# A nanobody against a Listeria VRR-NUC domain-containing protein

The nanobody covered a surface of a Listeria VRR-NUC domain-containing protein made up of a short β-strand, neighbouring helices and the loops around them. The strand was hydrophobic, while the helices and loops mixed nonpolar side chains with polar and charged ones.

Target sequence: MKENDIENYLIREVKKRKGVCLKWVSPGNSGVPDRIVMNQKADFFIELKKPGEEPSPLQKFWIRKLTDLNKLVFVIDSKEGVDVFIRDVFSR

Starting nanobody sequence: QVQLQESGGGLVQPGGSLRLSCAASGYTFRGPSINWVRQAPGEGREWVSGIRLISGVTYYADSVKGRFTIARDNVKNTLYLLMDSLKSDDTAVYYCASSPTLTRYRGNYDYWGQGTQVTVSS

All structures and binding changes described here were predicted computationally, not observed in experiments. Each mutant was made from the current lead, meaning the best design up to that point, and compared with it. Residues are numbered sequentially along each chain, without an antibody numbering scheme, and every mutation was in the nanobody.

## Arg52His

Arg52His, in CDR2, was predicted to be damaging. The arginine had rested against target Val84 and formed a salt bridge with Asp88, despite the like charge of target Arg87 nearby. With histidine, the model found no reliable binding position. A shorter, mostly neutral side chain probably could not replace the salt bridge, and the starting design remained the current lead.

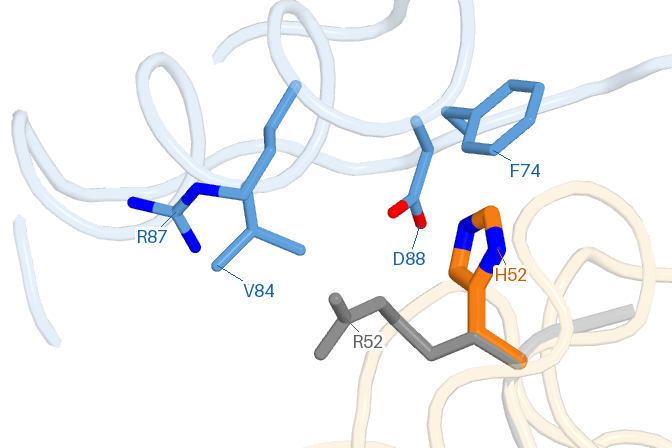
Arg52His laid onto the earlier pose near target Val84, Arg87 and Asp88, with the old side chain gray, the new one orange and target residues blue. The close-ups each come from a single predicted structure, whose polar contacts are dashed; the text follows the consensus of the predictions, so the two can differ.

## Ser55Tyr

The prediction for Ser55Tyr, also in CDR2, was that it would be damaging. Serine had touched target Asp88 and hydrogen-bonded to it, whereas the mutant could not be placed with confidence. Tyrosine also has a hydroxyl, but carries it at the end of a bulky ring, probably too far out to make the same bond.

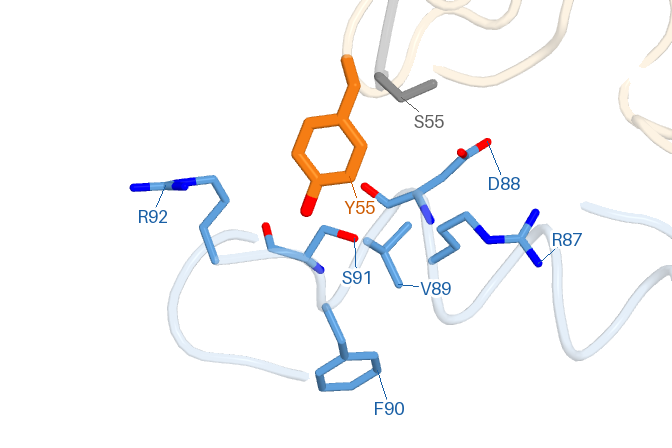
Ser55Tyr laid onto the earlier pose, beside target Arg87, Asp88 and Val89.

## Tyr27Gln

In CDR1, Tyr27Gln was predicted to be tolerated. Both side chains only grazed target Asp68 and Asn70, so the aromatic ring appeared to add little here. Without a gain, the mutation was not carried forward.

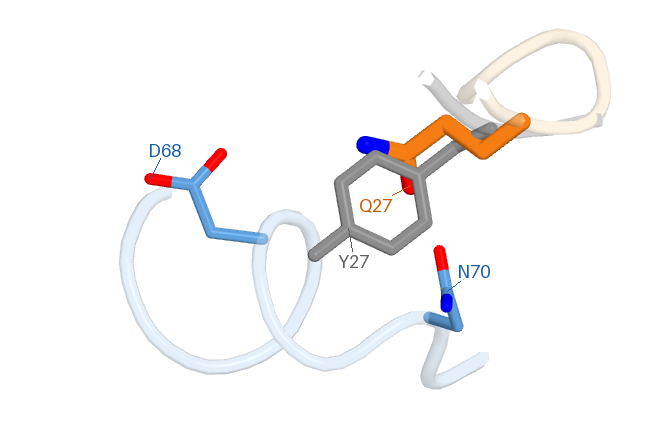
Tyr27Gln with target Asp68 and Asn70.

## Thr103Lys

The CDR3 mutation Thr103Lys was predicted to be damaging. Threonine had made only glancing contact with target Ser78, Glu80 and Gly81, and the lysine mutant had no dependable pose. A positive charge near a glutamate might have looked attractive, and these sparse contacts did not explain the loss.

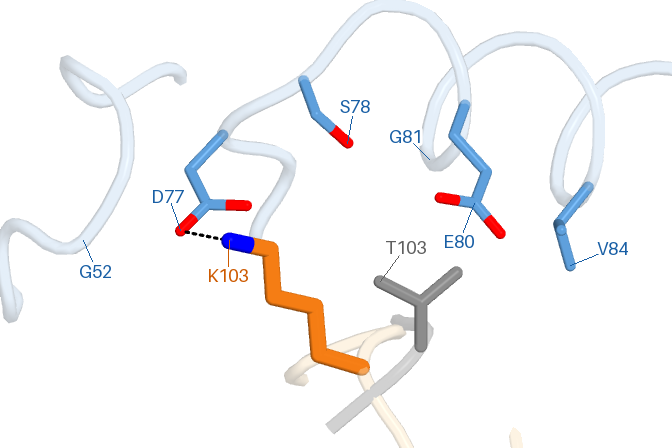
Thr103Lys near target Asp77, Ser78, Glu80 and Gly81.

## Pro100Phe

Pro100Phe, in CDR3, was predicted to be advantageous, and this mutant became the current lead. Proline had packed against target Ile63 and Val75, with a backbone hydrogen bond to Val75. Phenylalanine kept these interactions and also reached target Thr67. The larger ring probably covered more of the nonpolar surface between helix and strand.

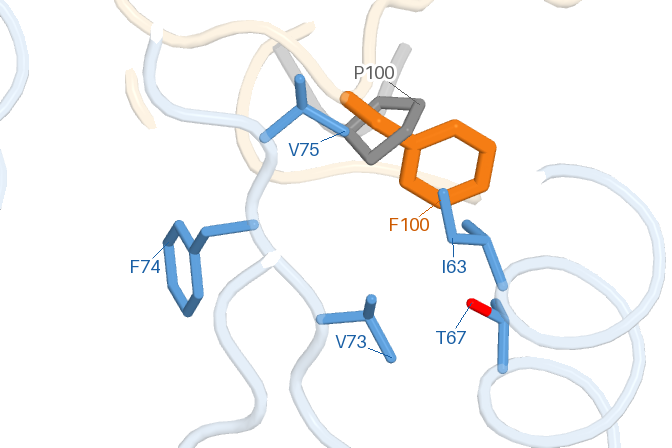
Pro100Phe among target Ile63, Thr67 and Val75.

## Ser55Glu

Made on the lead carrying Phe100, Ser55Glu was predicted to be severely damaging. Serine had hydrogen-bonded to target Asp88, but no trustworthy pose emerged with glutamate. The likely problem was that a small hydrogen-bond donor had given way to a longer, negative side chain facing another negative charge.

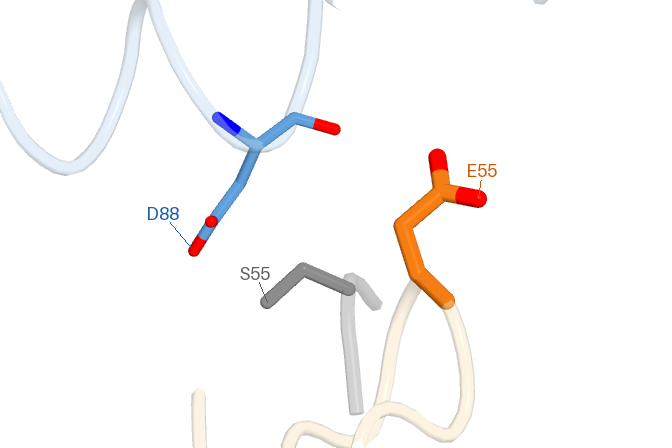
Ser55Glu beside target Asp88.

## Arg104Ser

Arg104Ser, in CDR3, was predicted to be neutral, and the current lead stood. Arginine had formed a salt bridge with target Asp77. Serine made no lasting contact, although nanobody Asn108 gained packing against target Glu54. In the starting design Arg104 had paired with Glu54 instead, which suggested a mobile side chain whose salt bridges contributed little.

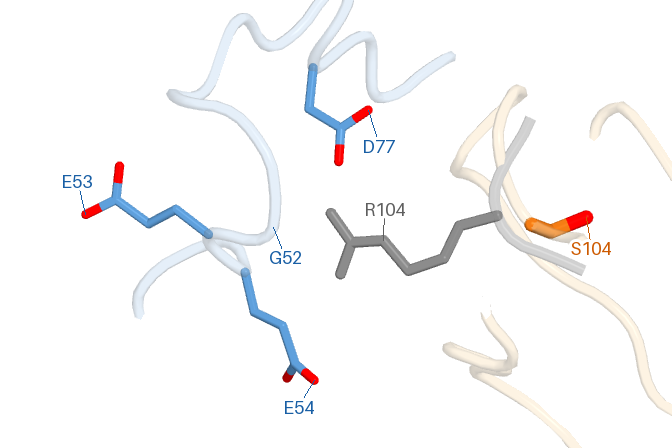
Arg104Ser with target Glu54 and Asp77.

## Arg52Ser

A damaging effect was predicted for Arg52Ser in CDR2. Without the arginine that had lain against target Val84 and paired with Asp88, the model could not settle on a pose. Histidine and serine had both fallen short, so this position probably needed length and positive charge.

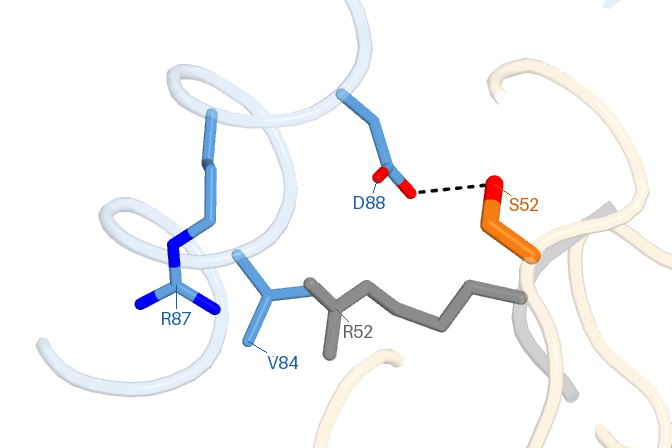
Arg52Ser near target Val84, Arg87 and Asp88.

## Tyr111Met

At the end of CDR3, Tyr111Met was predicted to be tolerated, but it was not retained. Either side chain merely brushed target Arg64. Nanobody Phe100 lost its packing against target Val75 in this mutant, with no evident cost.

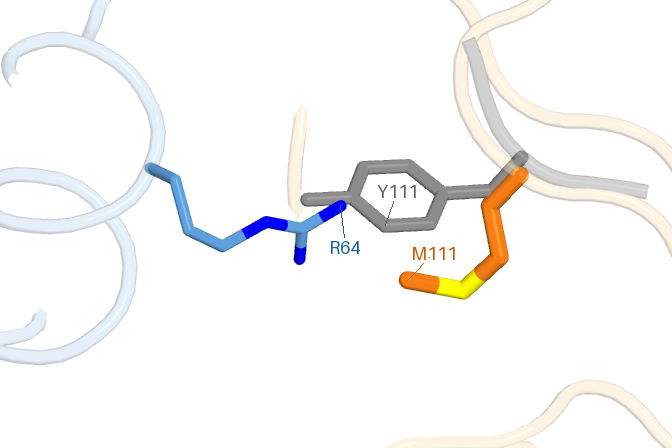
Tyr111Met beside target Arg64.

## Arg30Glu

Reversing a CDR1 charge with Arg30Glu was predicted to be damaging. Arginine had lain against target Thr67 and formed a salt bridge with Asp68. Glutamate lost both interactions and put a negative charge close to that aspartate. Turning attraction into repulsion probably outweighed a new contact between nanobody Ile54 and target Leu72.

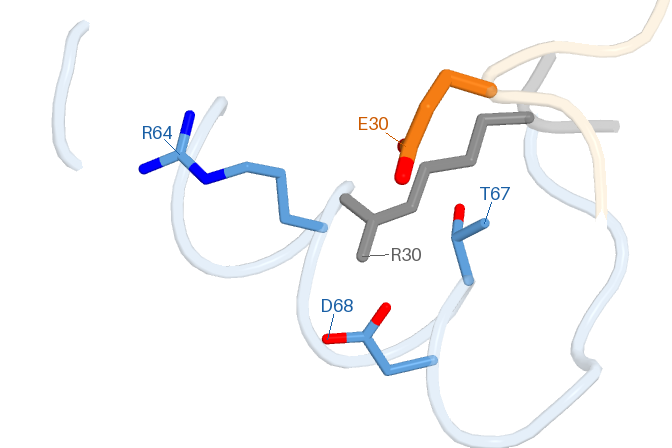
Arg30Glu with target Arg64, Thr67 and Asp68.

## Ile54His

Ile54His, in CDR2, was predicted to be highly damaging. Isoleucine had packed against target Phe74 in the current lead, while the histidine mutant's placement was uncertain. A flat, polar ring was presumably a poor substitute for a branched hydrocarbon on this hydrophobic patch.

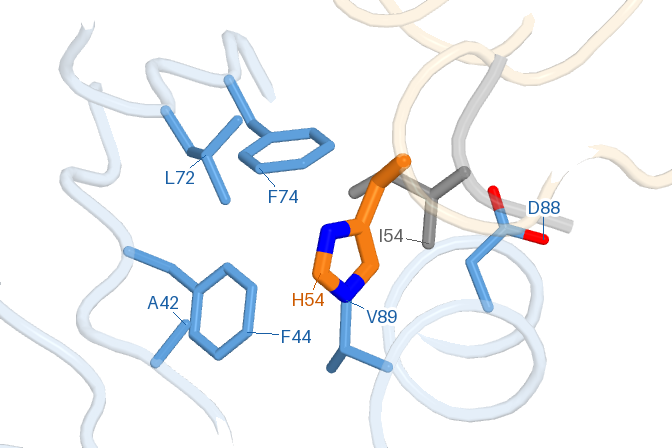
Ile54His among target Phe44, Leu72, Phe74 and Val89.

## Asn108Tyr

The CDR3 mutation Asn108Tyr was predicted to be strongly advantageous, and it joined Pro100Phe in the current lead. Asparagine had hydrogen-bonded to target Glu54. Tyrosine instead lay against target Pro55, Lys60 and Ile63. A proline ring, the hydrocarbon stem of a lysine and an isoleucine can together make a good seat for an aromatic ring, which plausibly explained the gain.

The nanobody also shifted. Its Arg30 gained a hydrogen bond to target Asn70, and its Asp110 a salt bridge with target Arg64. In exchange, its Ile54 and Thr103 lost their packing against target Phe74 and Glu80, respectively, and its Leu102 lost a backbone hydrogen bond to target Val75. The outcome therefore reflected a rearranged interface as well as a new side chain.

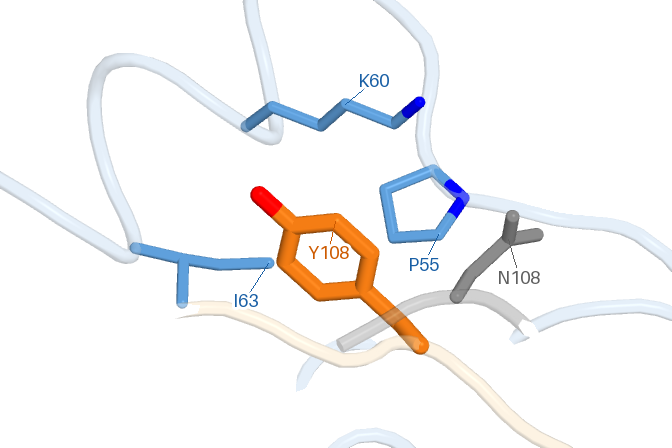
Asn108Tyr with target Pro55, Lys60 and Ile63, the old binder laid onto the new pose.

## Pro32Leu

For Pro32Leu, in CDR1, the predicted effect was very damaging. Proline had rested on target Phe74, but leucine found no stable contact and the pose moved. Nanobody Thr28 and Arg30 made new hydrogen bonds to target Asn70, and Arg30 traded packing against target Thr67 for Leu72. Meanwhile, nanobody Tyr108 left target Ile63, and the salt bridge from Asp110 to target Arg64 broke. The compact, rigid proline may have helped seat both CDR1 and CDR3.

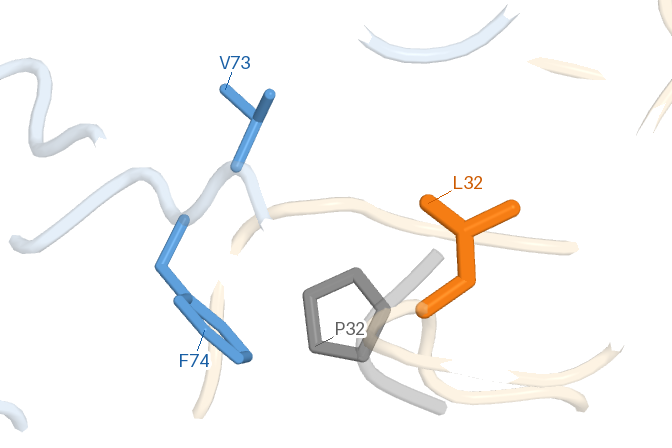
Pro32Leu beside target Val73 and Phe74.

## Ser55Glu with Tyr108 present

Repeated on the lead carrying Tyr108, Ser55Glu was again predicted to be severely damaging. Serine had kept its hydrogen bond to target Asp88 in this lead, and glutamate once more left the pose unresolved. The same result in two backgrounds supported the inference that a longer, acidic side chain did not suit this site.

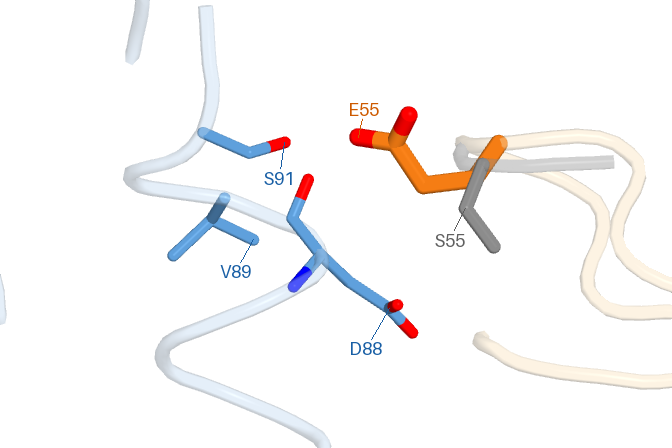
Ser55Glu near target Asp88, Val89 and Ser91.

## Thr103His

Thr103His, in CDR3, was predicted to be advantageous and was added to the current lead. Threonine had skimmed target Ser78 and Glu80, and histidine had no persistent target contact at all. The gains appeared next door: nanobody Thr101 packed against target Val75, while nanobody Leu102 recovered its backbone hydrogen bond to Val75 and touched target Ile76. Histidine may have favored a loop shape that fitted the strand, although the contacts did not show why lysine had behaved so differently in an earlier background.

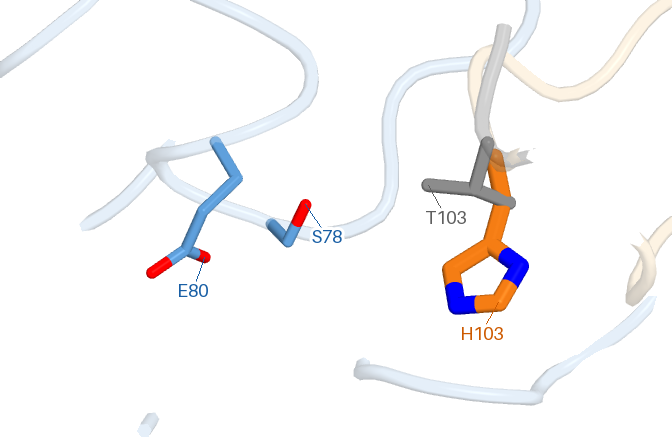
Thr103His with target Ser78 and Glu80.

## Leu102Ala

Trimming a CDR3 side chain with Leu102Ala was predicted to be tolerated, leaving the current lead unchanged. Leucine had contacted target Phe74, Ile76, Gly81, Val84 and Phe85. Alanine kept only the packing against Gly81 and Val84, along with the backbone hydrogen bond to target Val75. The backbone's position thus seemed to matter more than the side chain's bulk.

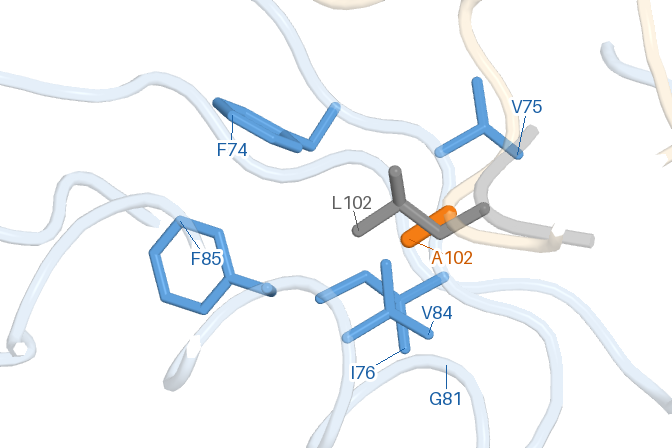
Leu102Ala among target Phe74, Val75, Ile76, Gly81, Val84 and Phe85.

## Thr101Ser

Thr101Ser, which removed a methyl group from CDR3, was predicted to be damaging. Threonine had packed against target Val75, which serine scarcely reached. Nanobody Leu102 lost its backbone bond to Val75 and its contact with target Ile76, and nanobody Arg30 lost its hydrogen bond to target Asn70. A new contact from Phe100 to target Val73 did not compensate. Threonine's branched side chain probably helped hold the loop along the strand.

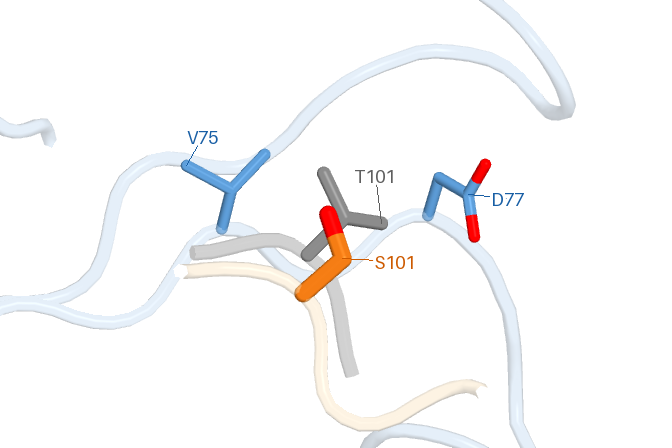
Thr101Ser beside target Val75 and Asp77.

## Arg30Lys

In CDR1, Arg30Lys was predicted to be neutral and was not kept. Lysine preserved the packing against target Thr67 and the hydrogen bond to Asn70, but lacked arginine's bonds to the backbone of target Thr67 and Asp68. Taken with Arg30Glu, this suggested that a long, positive side chain mattered more than those particular bonds.

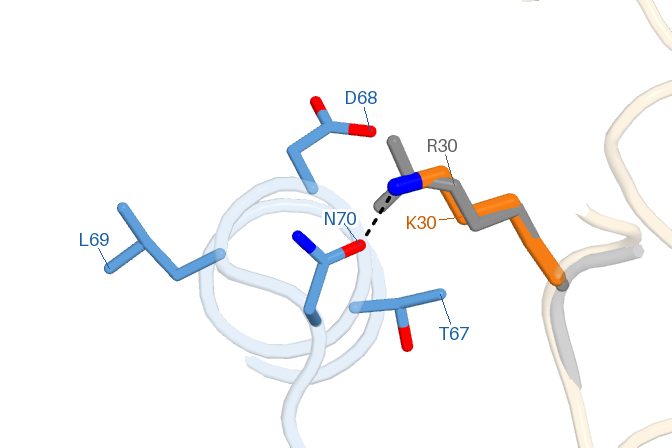
Arg30Lys with target Thr67, Asp68 and Asn70.

## Pro100Phe, Thr103His and Asn108Tyr together

The best design carried these three CDR3 mutations and was predicted to bind far better than the starting nanobody.

Final nanobody sequence: QVQLQESGGGLVQPGGSLRLSCAASGYTFRGPSINWVRQAPGEGREWVSGIRLISGVTYYADSVKGRFTIARDNVKNTLYLLMDSLKSDDTAVYYCASSFTLHRYRGYYDYWGQGTQVTVSS

Its interface was modelled with confidence. CDR3 ran along the target strand and reached the neighbouring helices, CDR1 met the region from target Thr67 to Phe74, and CDR2 gathered around target Asp88.

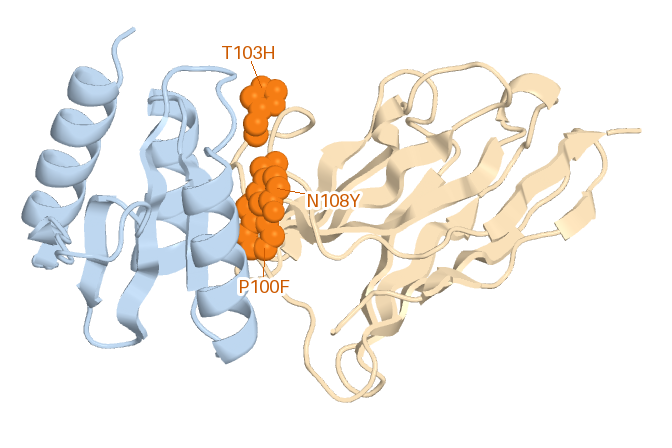
The whole final complex, with the target pale blue, the binder pale orange and the side chains from Pro100Phe, Thr103His and Asn108Tyr as orange spheres.

## What this target wants from a binder

The predictions favored aromatic side chains at nanobody positions 100 and 108, both against target Ile63, with the larger gain coming from Tyr108. They also favored a CDR3 backbone paired with target Val75 through positions 100 and 102, apparently supported by branched Thr101 and, indirectly, by His103.

Around this core, the predictions favored complements to the target's acidic residues: arginine at nanobody position 52 and a small hydrogen-bond donor at 55 for target Asp88, and arginine or lysine at 30 near target Asp68. Compact Pro32 and hydrophobic Ile54 were both worth keeping in the nanobody. Positions 27, 104 and 111, and the side chain at 102, each accepted the one substitution tried.

The changes to avoid, according to the model, were negative charge at nanobody positions 30 or 55, bulk at 55, a shorter uncharged residue at 52, leucine at 32, histidine at 54, serine at 101 and lysine at 103.